The target is a fibronectin type III domain-containing protein from the Terrabacteria group.

Target sequence: MTCRTTSSKRLKKLYSKNRAKLQADSKTESSRKLLPEAPQNLSFTATTDSVTVDWTAVDGATSYKVYRGADKVFYKEVTDPTCVLTDIAPDTPLTVNVTAVNEAGESPMSEIVTHTTAE

Starting antibody Fv, numbered sequentially along each chain: VH: EVQLLESGGGLVQPGGSLRLSCAASGFTSEFDLLTWVRQAPGKGLEWVSSIYVILGKTYYADSVKGRFTISRDNSKNTLYLQMNSLRAEDTAVYYCAKDSYYDGSKRALGLWGRGTLVTVSS VL: DIQMTQSPSSLSASVGDRVTITCRASQSVRKYLNWYQQKPGKAPKLLIYAADKLQSGVPSRFSGSGSGTDFTLTISSLQPEDFATYYCQQSYKRPFTFGQGTKLEIK

Here is the predicted structure of the unmutated complex.
């Protein structure tokens, strides 16, 4: 019988579906094995050729990975909860995904659709 | 290989309406910029309207604002141009075209349909 | 609206010639300048985007240059299939206006 005492009812927006994979049990002493939570409260500001994405710092994260565009291509790894993405056409949407990283690995992605301003 | 095919052109009287369709074989990306461009007989190219699918954001040339409506039916993978209050100067071959801006840095029409002729005449 | 003016409006050239066509914007369009080729009865075909980037499948004899307001399309050695009308287009600010076209004819 696996222990489920600490599996709490944490509500993760994007990841609460299909809890069947929750397991774990047997596990817990391993707080360093817990993946970070996905970044929350994503927001952006923009110029005509750049966007700046900000999020709430994730407890325990050592860094964040930022992925550019619909193909989710790795763009940059940063230590502060902010990233500037450049070389964007004016009045153009750009999807940005952000993950948090700790020694256990990388969180699920959190997505924001940004857009640059018109000239 | 994606292909675009326009339909719905024809002869219509001034003040009339037509609905153009552009069927795409396989373009389903919500990040596509979808565009109508027209060309009057013997004349150059004129941008008419665009839609960014992911935002539903639409854009129109001033000459067609309030008369034309661009839209997309996701379930049929089809782009539409509803043309109302047609005028003689709307007579043209209408092309649908697209660009993919997946990384935000490209803005050009890389794929074009063959066009459909709209004639507005009494 | 940003006006795009092409020069020349037409020209005659022979197979093997080097041809240049220019396009001037009434205000800066940065790098957002595209070139299209159109043959009679056919849809336009993208040749160059972002001022100087060659579209996939386009022969390397086509090249583009410029930024801001002044742009050039060059065909380094003209081939029989290159006789067509060429359009520049700015894609910086809506409406995305086209030049009036340059008709390239066989001499």
């Amino acid at each position: 019988m696996t222990c489920r005492t600490t599996s709490s009812k944490r509500l993760k927006k994007l990841y609460s579906k299909n809890r069947a994979k929750l397991q774990a049990d047997s596990k817990t002493e391993s707080s360093r094995k817990l993946l970070p939570e996905a970044p929350q409260n994503l927001s952006f500001t923009a110029t005509t050729d750049s966007v700046t994405v900000d999020w709430t710092a994730v407890d325990g994260a050592t860094s964040y990975k930022v992925y550019r565009g619909a193909d989710k291509v790795f763009y940059k790894e940063v230590t502060d909860p902010t990233c500037v993405l450049t070389d964007i056409a004016p009045d153009t949407p750009l999807t940005v995904n952000v993950t948090a990283v700790n020694e256990a690995g990388e969180s699920p992605m959190s997505e924001i659709v940004t857009h640059t301003t018109a000239e | 290989e994606v292909q675009l095919l326009e339909s719905g052109g024809g002869l219509v009287q001034p003040g009339g309406s037509l609905r153009l369709s552009c069927a795409a074989s396989g373009f389903t990306s919500e990040f596509d910029l979808l565009t109508w461009v027209r060309q009057a007989p013997g004349k150059g190219l004129e941008w008419v309207s665009s839609i960014y699918v992911i935002l539903g954001k639409t854009y129109y040339a001033d000459s067609v604002k309030g008369r034309f409506t661009i839209s997309r039916d996701n379930s049929k993978n089809t782009l539409y141009l509803q043309m109302n209050s047609l005028r003689a100067e709307d007579t043209a071959v209408y092309y649908c075209a697209k660009d993919s801006y997946y990384d935000g840095s490209k803005r050009a029409l890389g794929l074009w349909g063959r066009g459909t002729l709209v004639t507005v005449s009494s | 609206d940003i006006q795009m003016t092409q020069s020349p409006s037409s020209l005659s050239a022979s197979v093997g010639d080097r041809v240049t066509i220019t396009c001037r914007a009434s205000q800066s369009v940065r790098k957002y300048l595209n070139w299209y080729q159109q043959k009679p009865g056919k849809a336009p075909k993208l040749l160059i985007y972002a001022a100087d980037k060659l579209q996939s499948g386009v022969p390397s004899r086509f090249s583009g240059s410029g930024s801001g307001t002044d742009f050039t399309l060059t065909i380094s050695s003209l081939q029989p299939e290159d006789f067509a009308t060429y359009y520049c287009q700015q894609s910086y600010k809506r409406p995305f206006t086209f030049g009036q076209g340059t008709k390239l004819e066989i001499k």

All structures and binding effects here are computed, and only experiments could confirm them.

## Variant 1

The edits are VH arginine 107 to phenylalanine and, in VL, lysine 31 to methionine, tyrosine 32 to tryptophan and tyrosine 92 to phenylalanine. Arg107, in CDR-H3, hydrogen-bonds to target Pro90 and Thr92, while the VL residues make polar contacts with target Asp87, Ala89 and Glu119, respectively. Predicted binding after these edits is weaker than at the start. Phe107 and Met31 make no lasting contact, and Trp32 and Phe92 only pack, so added hydrophobic surface probably cannot replace the polar bonds.

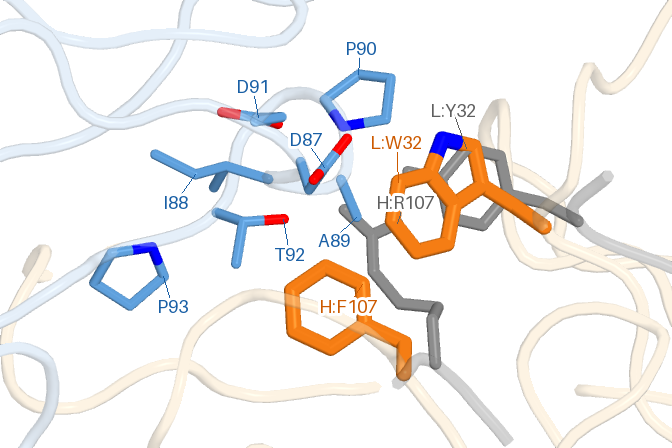
VL tyrosine 32 to tryptophan and VH arginine 107 to phenylalanine beside target Asp87 to Pro93, with old side chains gray, new ones orange and the target blue. Each close-up shows one of several predicted models, with close polar atoms joined by dashes; the discussion ignores those that don't recur across predictions.

## Variant 2

Here VH takes phenylalanine 31 to proline, tyrosine 102 to glutamine and arginine 107 to tyrosine, and VL takes tyrosine 92 to lysine. The old residues touch target Ala70, Thr95, Pro90, Thr92 and Glu119. The variant is expected to bind more loosely than the current lead, still the starting design. Lys92 pairs with target Glu119, but Pro31 and Gln102 largely let go. The pose shifts, and bonds lost at target Asp87 and Asp91 may outweigh the gains.

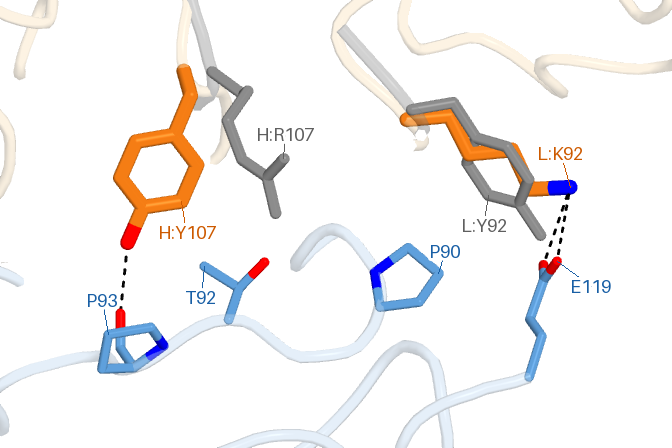
VH arginine 107 to tyrosine and VL tyrosine 92 to lysine near target Pro90, Thr92 and Glu119.

## Variant 3

The VL edits are tyrosine 32 to methionine, where CDR-L1 meets target Ala89, and arginine 94 to lysine, where CDR-L3 pairs with target Asp91. Modelled engagement intensifies, and this variant becomes the current lead. Met32 keeps the packing without the hydrogen bond, while Lys94 keeps the salt bridge and adds a backbone bond to Asp91. Flexible side chains may fit this loop better, though neither edit is isolated.

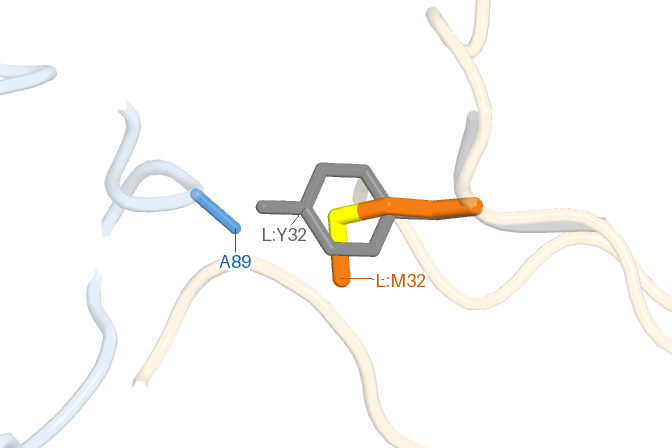
VL tyrosine 32 to methionine beside target Ala89.

## Variant 4

This variant combines VH isoleucine 54 to leucine, aspartate 103 to asparagine and glycine 104 to aspartate with VL lysine 93 to phenylalanine. These positions contact target Val113, Arg68, Ala89 and Glu119, respectively. Binding is predicted to be much weaker. No reliable complex emerges, leaving the cause open, although Asp104 may crowd a close backbone approach.

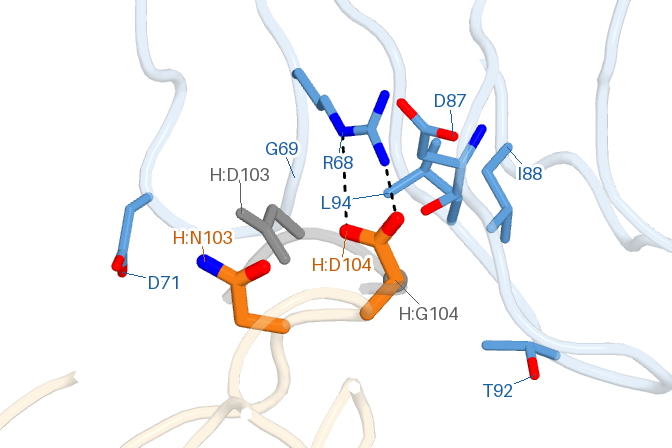
VH glycine 104 to aspartate and aspartate 103 to asparagine near target Arg68, Asp87 and Ile88.

## Variant 5

VH takes glutamate 30 to arginine, leucine 55 to isoleucine and glycine 110 to serine, and VL takes lysine 94 to phenylalanine. Leu55 rests on target Pro93 and Val113, Lys94 bonds to target Asp91, and the others lack stable contacts. The computed outcome is tighter binding, making this the current lead. Arg30, in CDR-H1, forms a salt bridge with target Glu111, a plausible source of the gain. Ile55 retains Pro93, Ser110 stays clear of the target, and Phe94 only grazes Asp91.

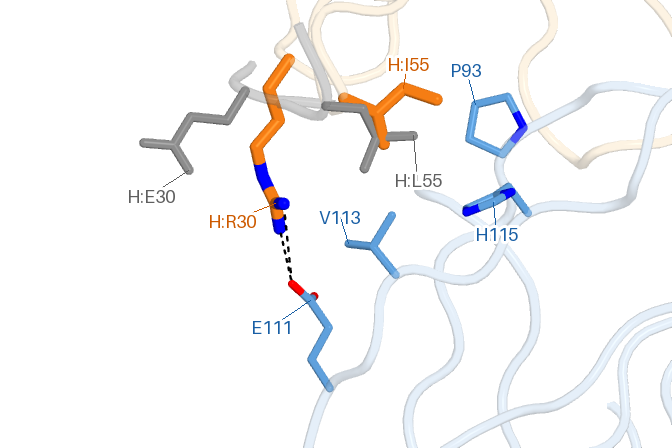
VH leucine 55 to isoleucine and glutamate 30 to arginine near target Pro93, Glu111 and Val113.

## Variant 6

VH serine 105 to proline accompanies VL methionine 32 to phenylalanine, aspartate 52 to serine and lysine 93 to leucine. Ser105, Met32 and Lys93 touch target Asp87, Ala89 and Glu119, respectively, while Asp52 is unengaged. Predicted engagement falls sharply. Leu93 trades its salt bridge for packing, and VH Asp103 and Gly104 lose their backbone hydrogen bonds, suggesting that proline distorts CDR-H3.

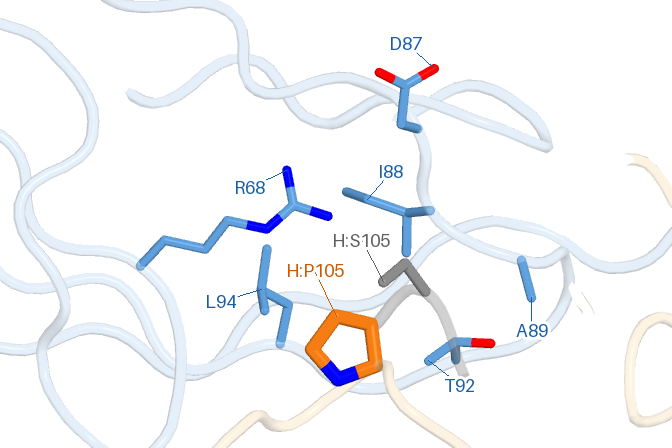
VH serine 105 to proline near target Arg68, Asp87 and Ala89.

## Variant 7

The edits are VH tyrosine 52 to threonine and lysine 57 to arginine, both in CDR-H2, and VL arginine 30 to tyrosine and tyrosine 92 to serine. The originals contact target Pro93, Asp91, Asp49 and the Pro90–Glu119 patch, respectively. Binding after these edits is modelled as far weaker. The pose is uncertain, but losing aromatic packing and the Asp49 salt bridge together could explain the decline.

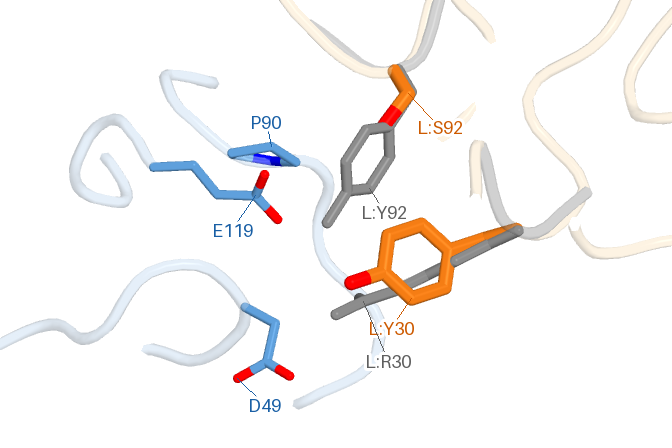
VL tyrosine 92 to serine and arginine 30 to tyrosine, placed on the lead's pose near target Asp49, Pro90 and Glu119.

## Variant 8

VH arginine 107 to leucine is paired with VL phenylalanine 94 to arginine. Arg107 bonds to target Pro90 and Thr92, whereas Phe94 skims target Asp91. The variant is expected to bind far more loosely than the current lead. Arg94 regains the starting salt bridge, but Leu107 disengages and the pose shifts, costing VH Phe31 and Ile54 packing contacts. Arg107 therefore seems to help position the binder.

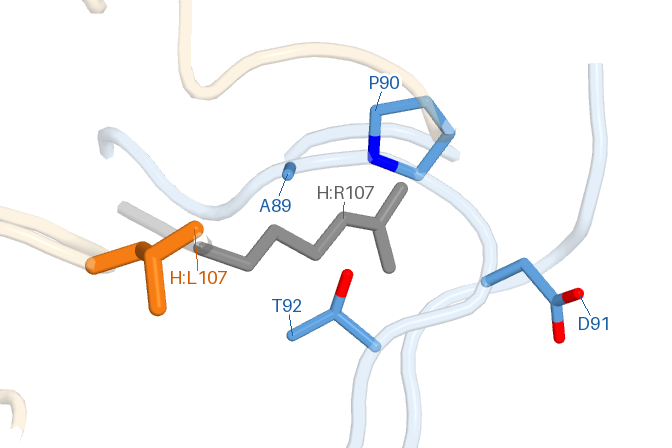
VH arginine 107 to leucine near target Pro90 and Thr92.

## Variant 9

The VH edits are isoleucine 55 to tyrosine and tyrosine 102 to leucine. Both old residues lie against target Pro93, and Tyr102 also bonds to its backbone. Engagement wanes in the prediction. Tyr55 only brushes target Val113 and His115, while Leu102 makes a backbone bond with target Ala70. Uncovering the nonpolar proline ring is the likely cost.

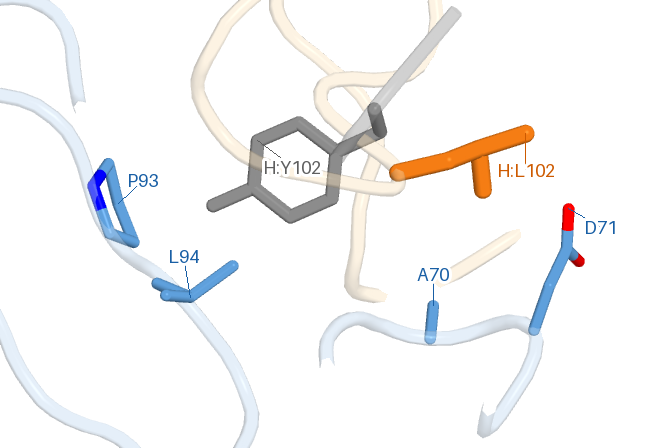
VH tyrosine 102 to leucine near target Ala70 and Pro93.

## Variant 10

VH tyrosine 52 to histidine, glycine 104 to aspartate and arginine 107 to tyrosine join VL arginine 30 to tyrosine. The VH residues contact the target's Ala89 to Pro93 segment, and Arg30 pairs with target Asp49. Predicted binding is much weaker. With no dependable pose and several contacts altered together, no single edit can be blamed.

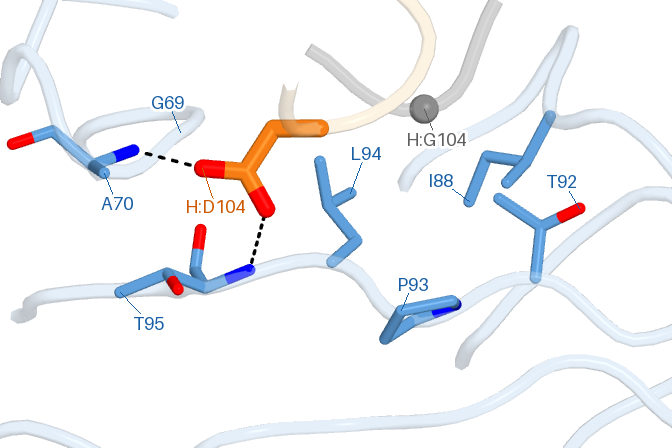
VH glycine 104 to aspartate near target Ile88, Thr92 and Leu94.

## Variant 11

VH takes lysine 57 to threonine, tyrosine 102 to asparagine and arginine 107 to glycine, and VL takes tyrosine 92 to leucine. The old side chains bond to target Pro90 through Pro93 and to Glu119. The model indicates looser binding than for the current lead. Thr57 and Gly107 disengage, while Asn102 and Leu92 only pack. VH Lys106 takes over the bonds to target Pro90 and Thr92, perhaps cushioning the loss.

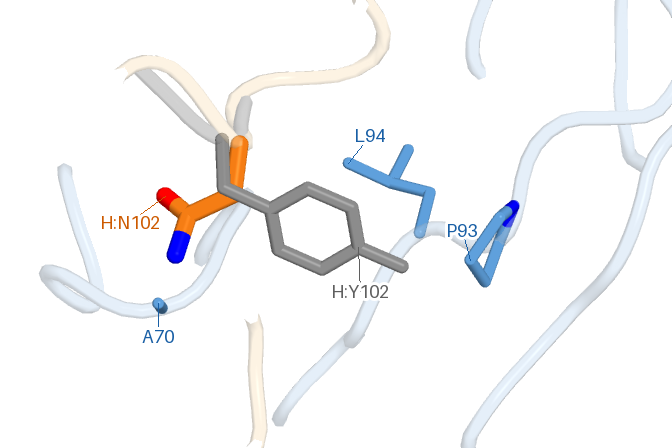
VH tyrosine 102 to asparagine near target Ala70 and Pro93.

## Variant 12

The edits are VH glycine 104 to tryptophan and VL lysine 93 to arginine. Gly104 bonds backbone to backbone with target Ala89, and Lys93 pairs with target Glu119. Computed engagement drops steeply. Trp104 packs against target Gly69, Thr92 and Leu94, yet the Ala89 bond disappears, as does the bond from VH Asp103 to target Arg68. The bulky ring probably displaces the loop, and Arg93 also loses its salt bridge.

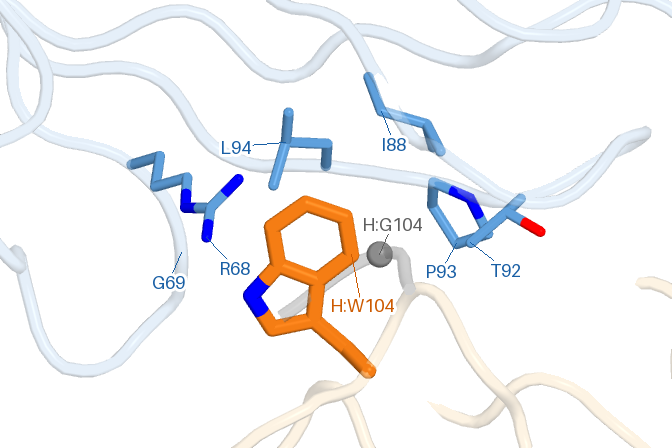
VH glycine 104 to tryptophan near target Gly69, Thr92 and Leu94.

## Variant 13

VH arginine 30 to glutamate and serine 105 to proline accompany VL methionine 32 to tyrosine and phenylalanine 94 to proline. These positions meet target Glu111, Asp87, Ala89 and, faintly, Asp91. Binding after these edits is predicted to be far weaker. No trustworthy pose results. Glu30 cannot pair with Glu111, but the starting design carried it too, so the prolines may matter more.

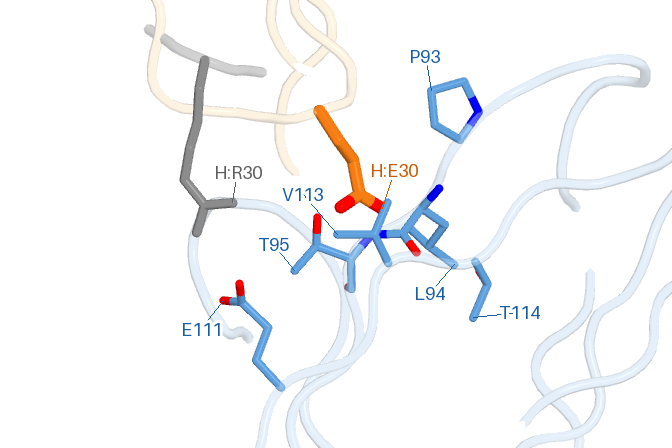
VH arginine 30 to glutamate, placed on the lead's pose near target Thr95 and Glu111.

## Variant 14

The edits are VH tyrosine 101 to leucine and lysine 106 to aspartate, at CDR-H3 positions without stable contacts in the current lead. The variant is expected to bind more tightly and takes over as lead. Leu101 settles on target Pro93, and VH Tyr52, Tyr102 and Asp103 gain contacts with target Asp91, Asp71 and Arg68, respectively. Leucine may fit the proline better, while any contribution from the unengaged Asp106 is probably indirect.

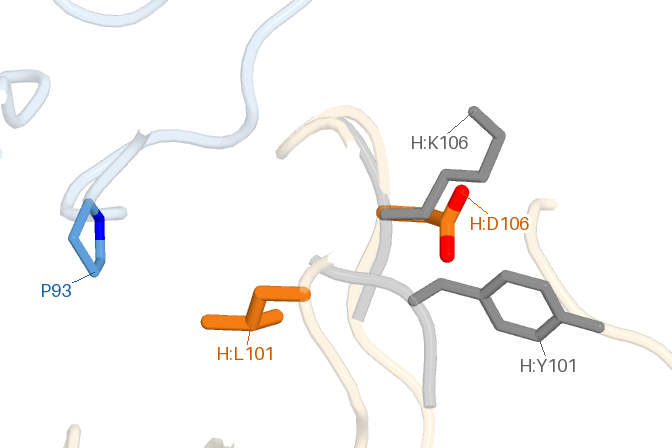
VH tyrosine 101 to leucine and lysine 106 to aspartate, with target Pro93.

## Variant 15

VH takes tyrosine 52 to histidine, tyrosine 59 to lysine, aspartate 103 to lysine and serine 105 to valine. The tyrosines bond to target Asp91, Asp103 contacts target Arg68, and Ser105 lightly touches Arg68 and its surroundings. Modelled engagement weakens greatly. The pose is unresolved, though lost tyrosine bonds and repulsion between Lys103 and Arg68 are plausible causes.

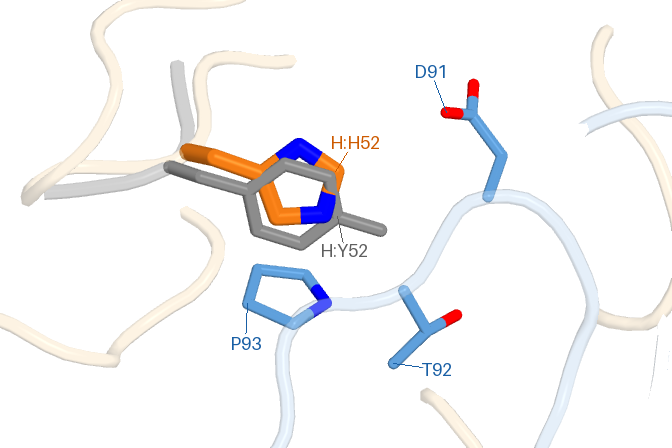
VH tyrosine 52 to histidine near target Asp91 and Pro93.

## Variant 16

The VH edits are lysine 57 to methionine, tyrosine 59 to aspartate, glycine 104 to glutamate and serine 105 to tyrosine. Lys57 and Tyr59 bond to target Asp91, Gly104 bonds to target Ala89, and Ser105 makes only glancing contacts. Predicted binding is weaker. Glu104 and Tyr105 both bond to target Arg68, which apparently cannot offset the lost bonds to Asp91 and Ala89 or the departure of VH Leu101 from target Pro93.

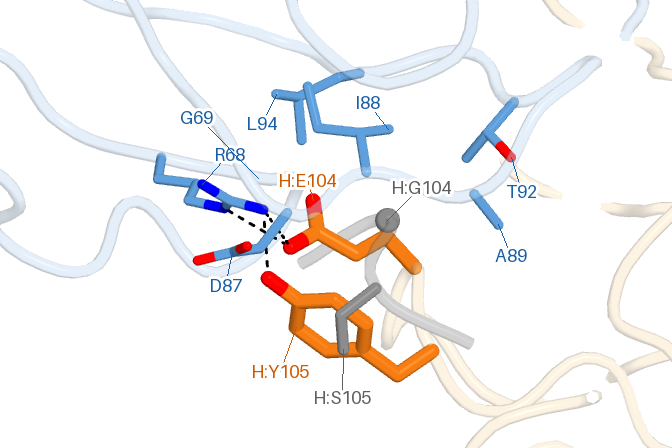
VH glycine 104 to glutamate and serine 105 to tyrosine near target Arg68 and Ala89.

## What the predictions favor

Variant 14 is the best design, predicted to bind far better than the start, with a confidently modelled interface. It carries VH Arg30, Ile55, Leu101, Asp106 and Ser110 with VL Met32 and Phe94.

Final sequence: VH: EVQLLESGGGLVQPGGSLRLSCAASGFTSRFDLLTWVRQAPGKGLEWVSSIYVIIGKTYYADSVKGRFTISRDNSKNTLYLQMNSLRAEDTAVYYCAKDSLYDGSDRALSLWGRGTLVTVSS VL: DIQMTQSPSSLSASVGDRVTITCRASQSVRKMLNWYQQKPGKAPKLLIYAADKLQSGVPSRFSGSGSGTDFTLTISSLQPEDFATYYCQQSYKFPFTFGQGTKLEIK

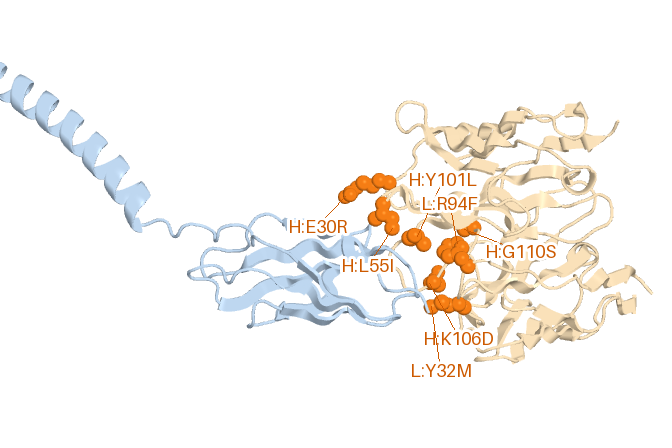
The final complex, with the target pale blue, the binder pale orange and side chains that differ from the start as orange spheres.

Because edits always come in groups, preferences at individual positions remain inferences. The interface centres on the target's Ala89 to Pro93 segment. There the predictions favor hydrogen-bond donors, with VH Arg107 facing Pro90 and Thr92, and VH Tyr52, Lys57 and Tyr59 surrounding Asp91. Target Pro93 suits nonpolar packing from VH Tyr52, Ile54, Ile55 and Leu101, and target Ala89 accommodates the flexible VL Met32.

Around this core, the models favor VH Arg30 opposite target Glu111, VL Arg30 opposite Asp49, VH Phe31 against Ala70 and Thr95, and VL Tyr92 against Pro90 and Glu119. CDR-H3 appears to need Tyr102, Asp103 and Gly104 for its close approach to target Ala70, Arg68 and Ala89. The predictions argue against any side chain at VH 104, proline at VH 105, replacing VH Arg107 or VL Lys93, and broadly exchanging polar bonds for hydrophobic bulk.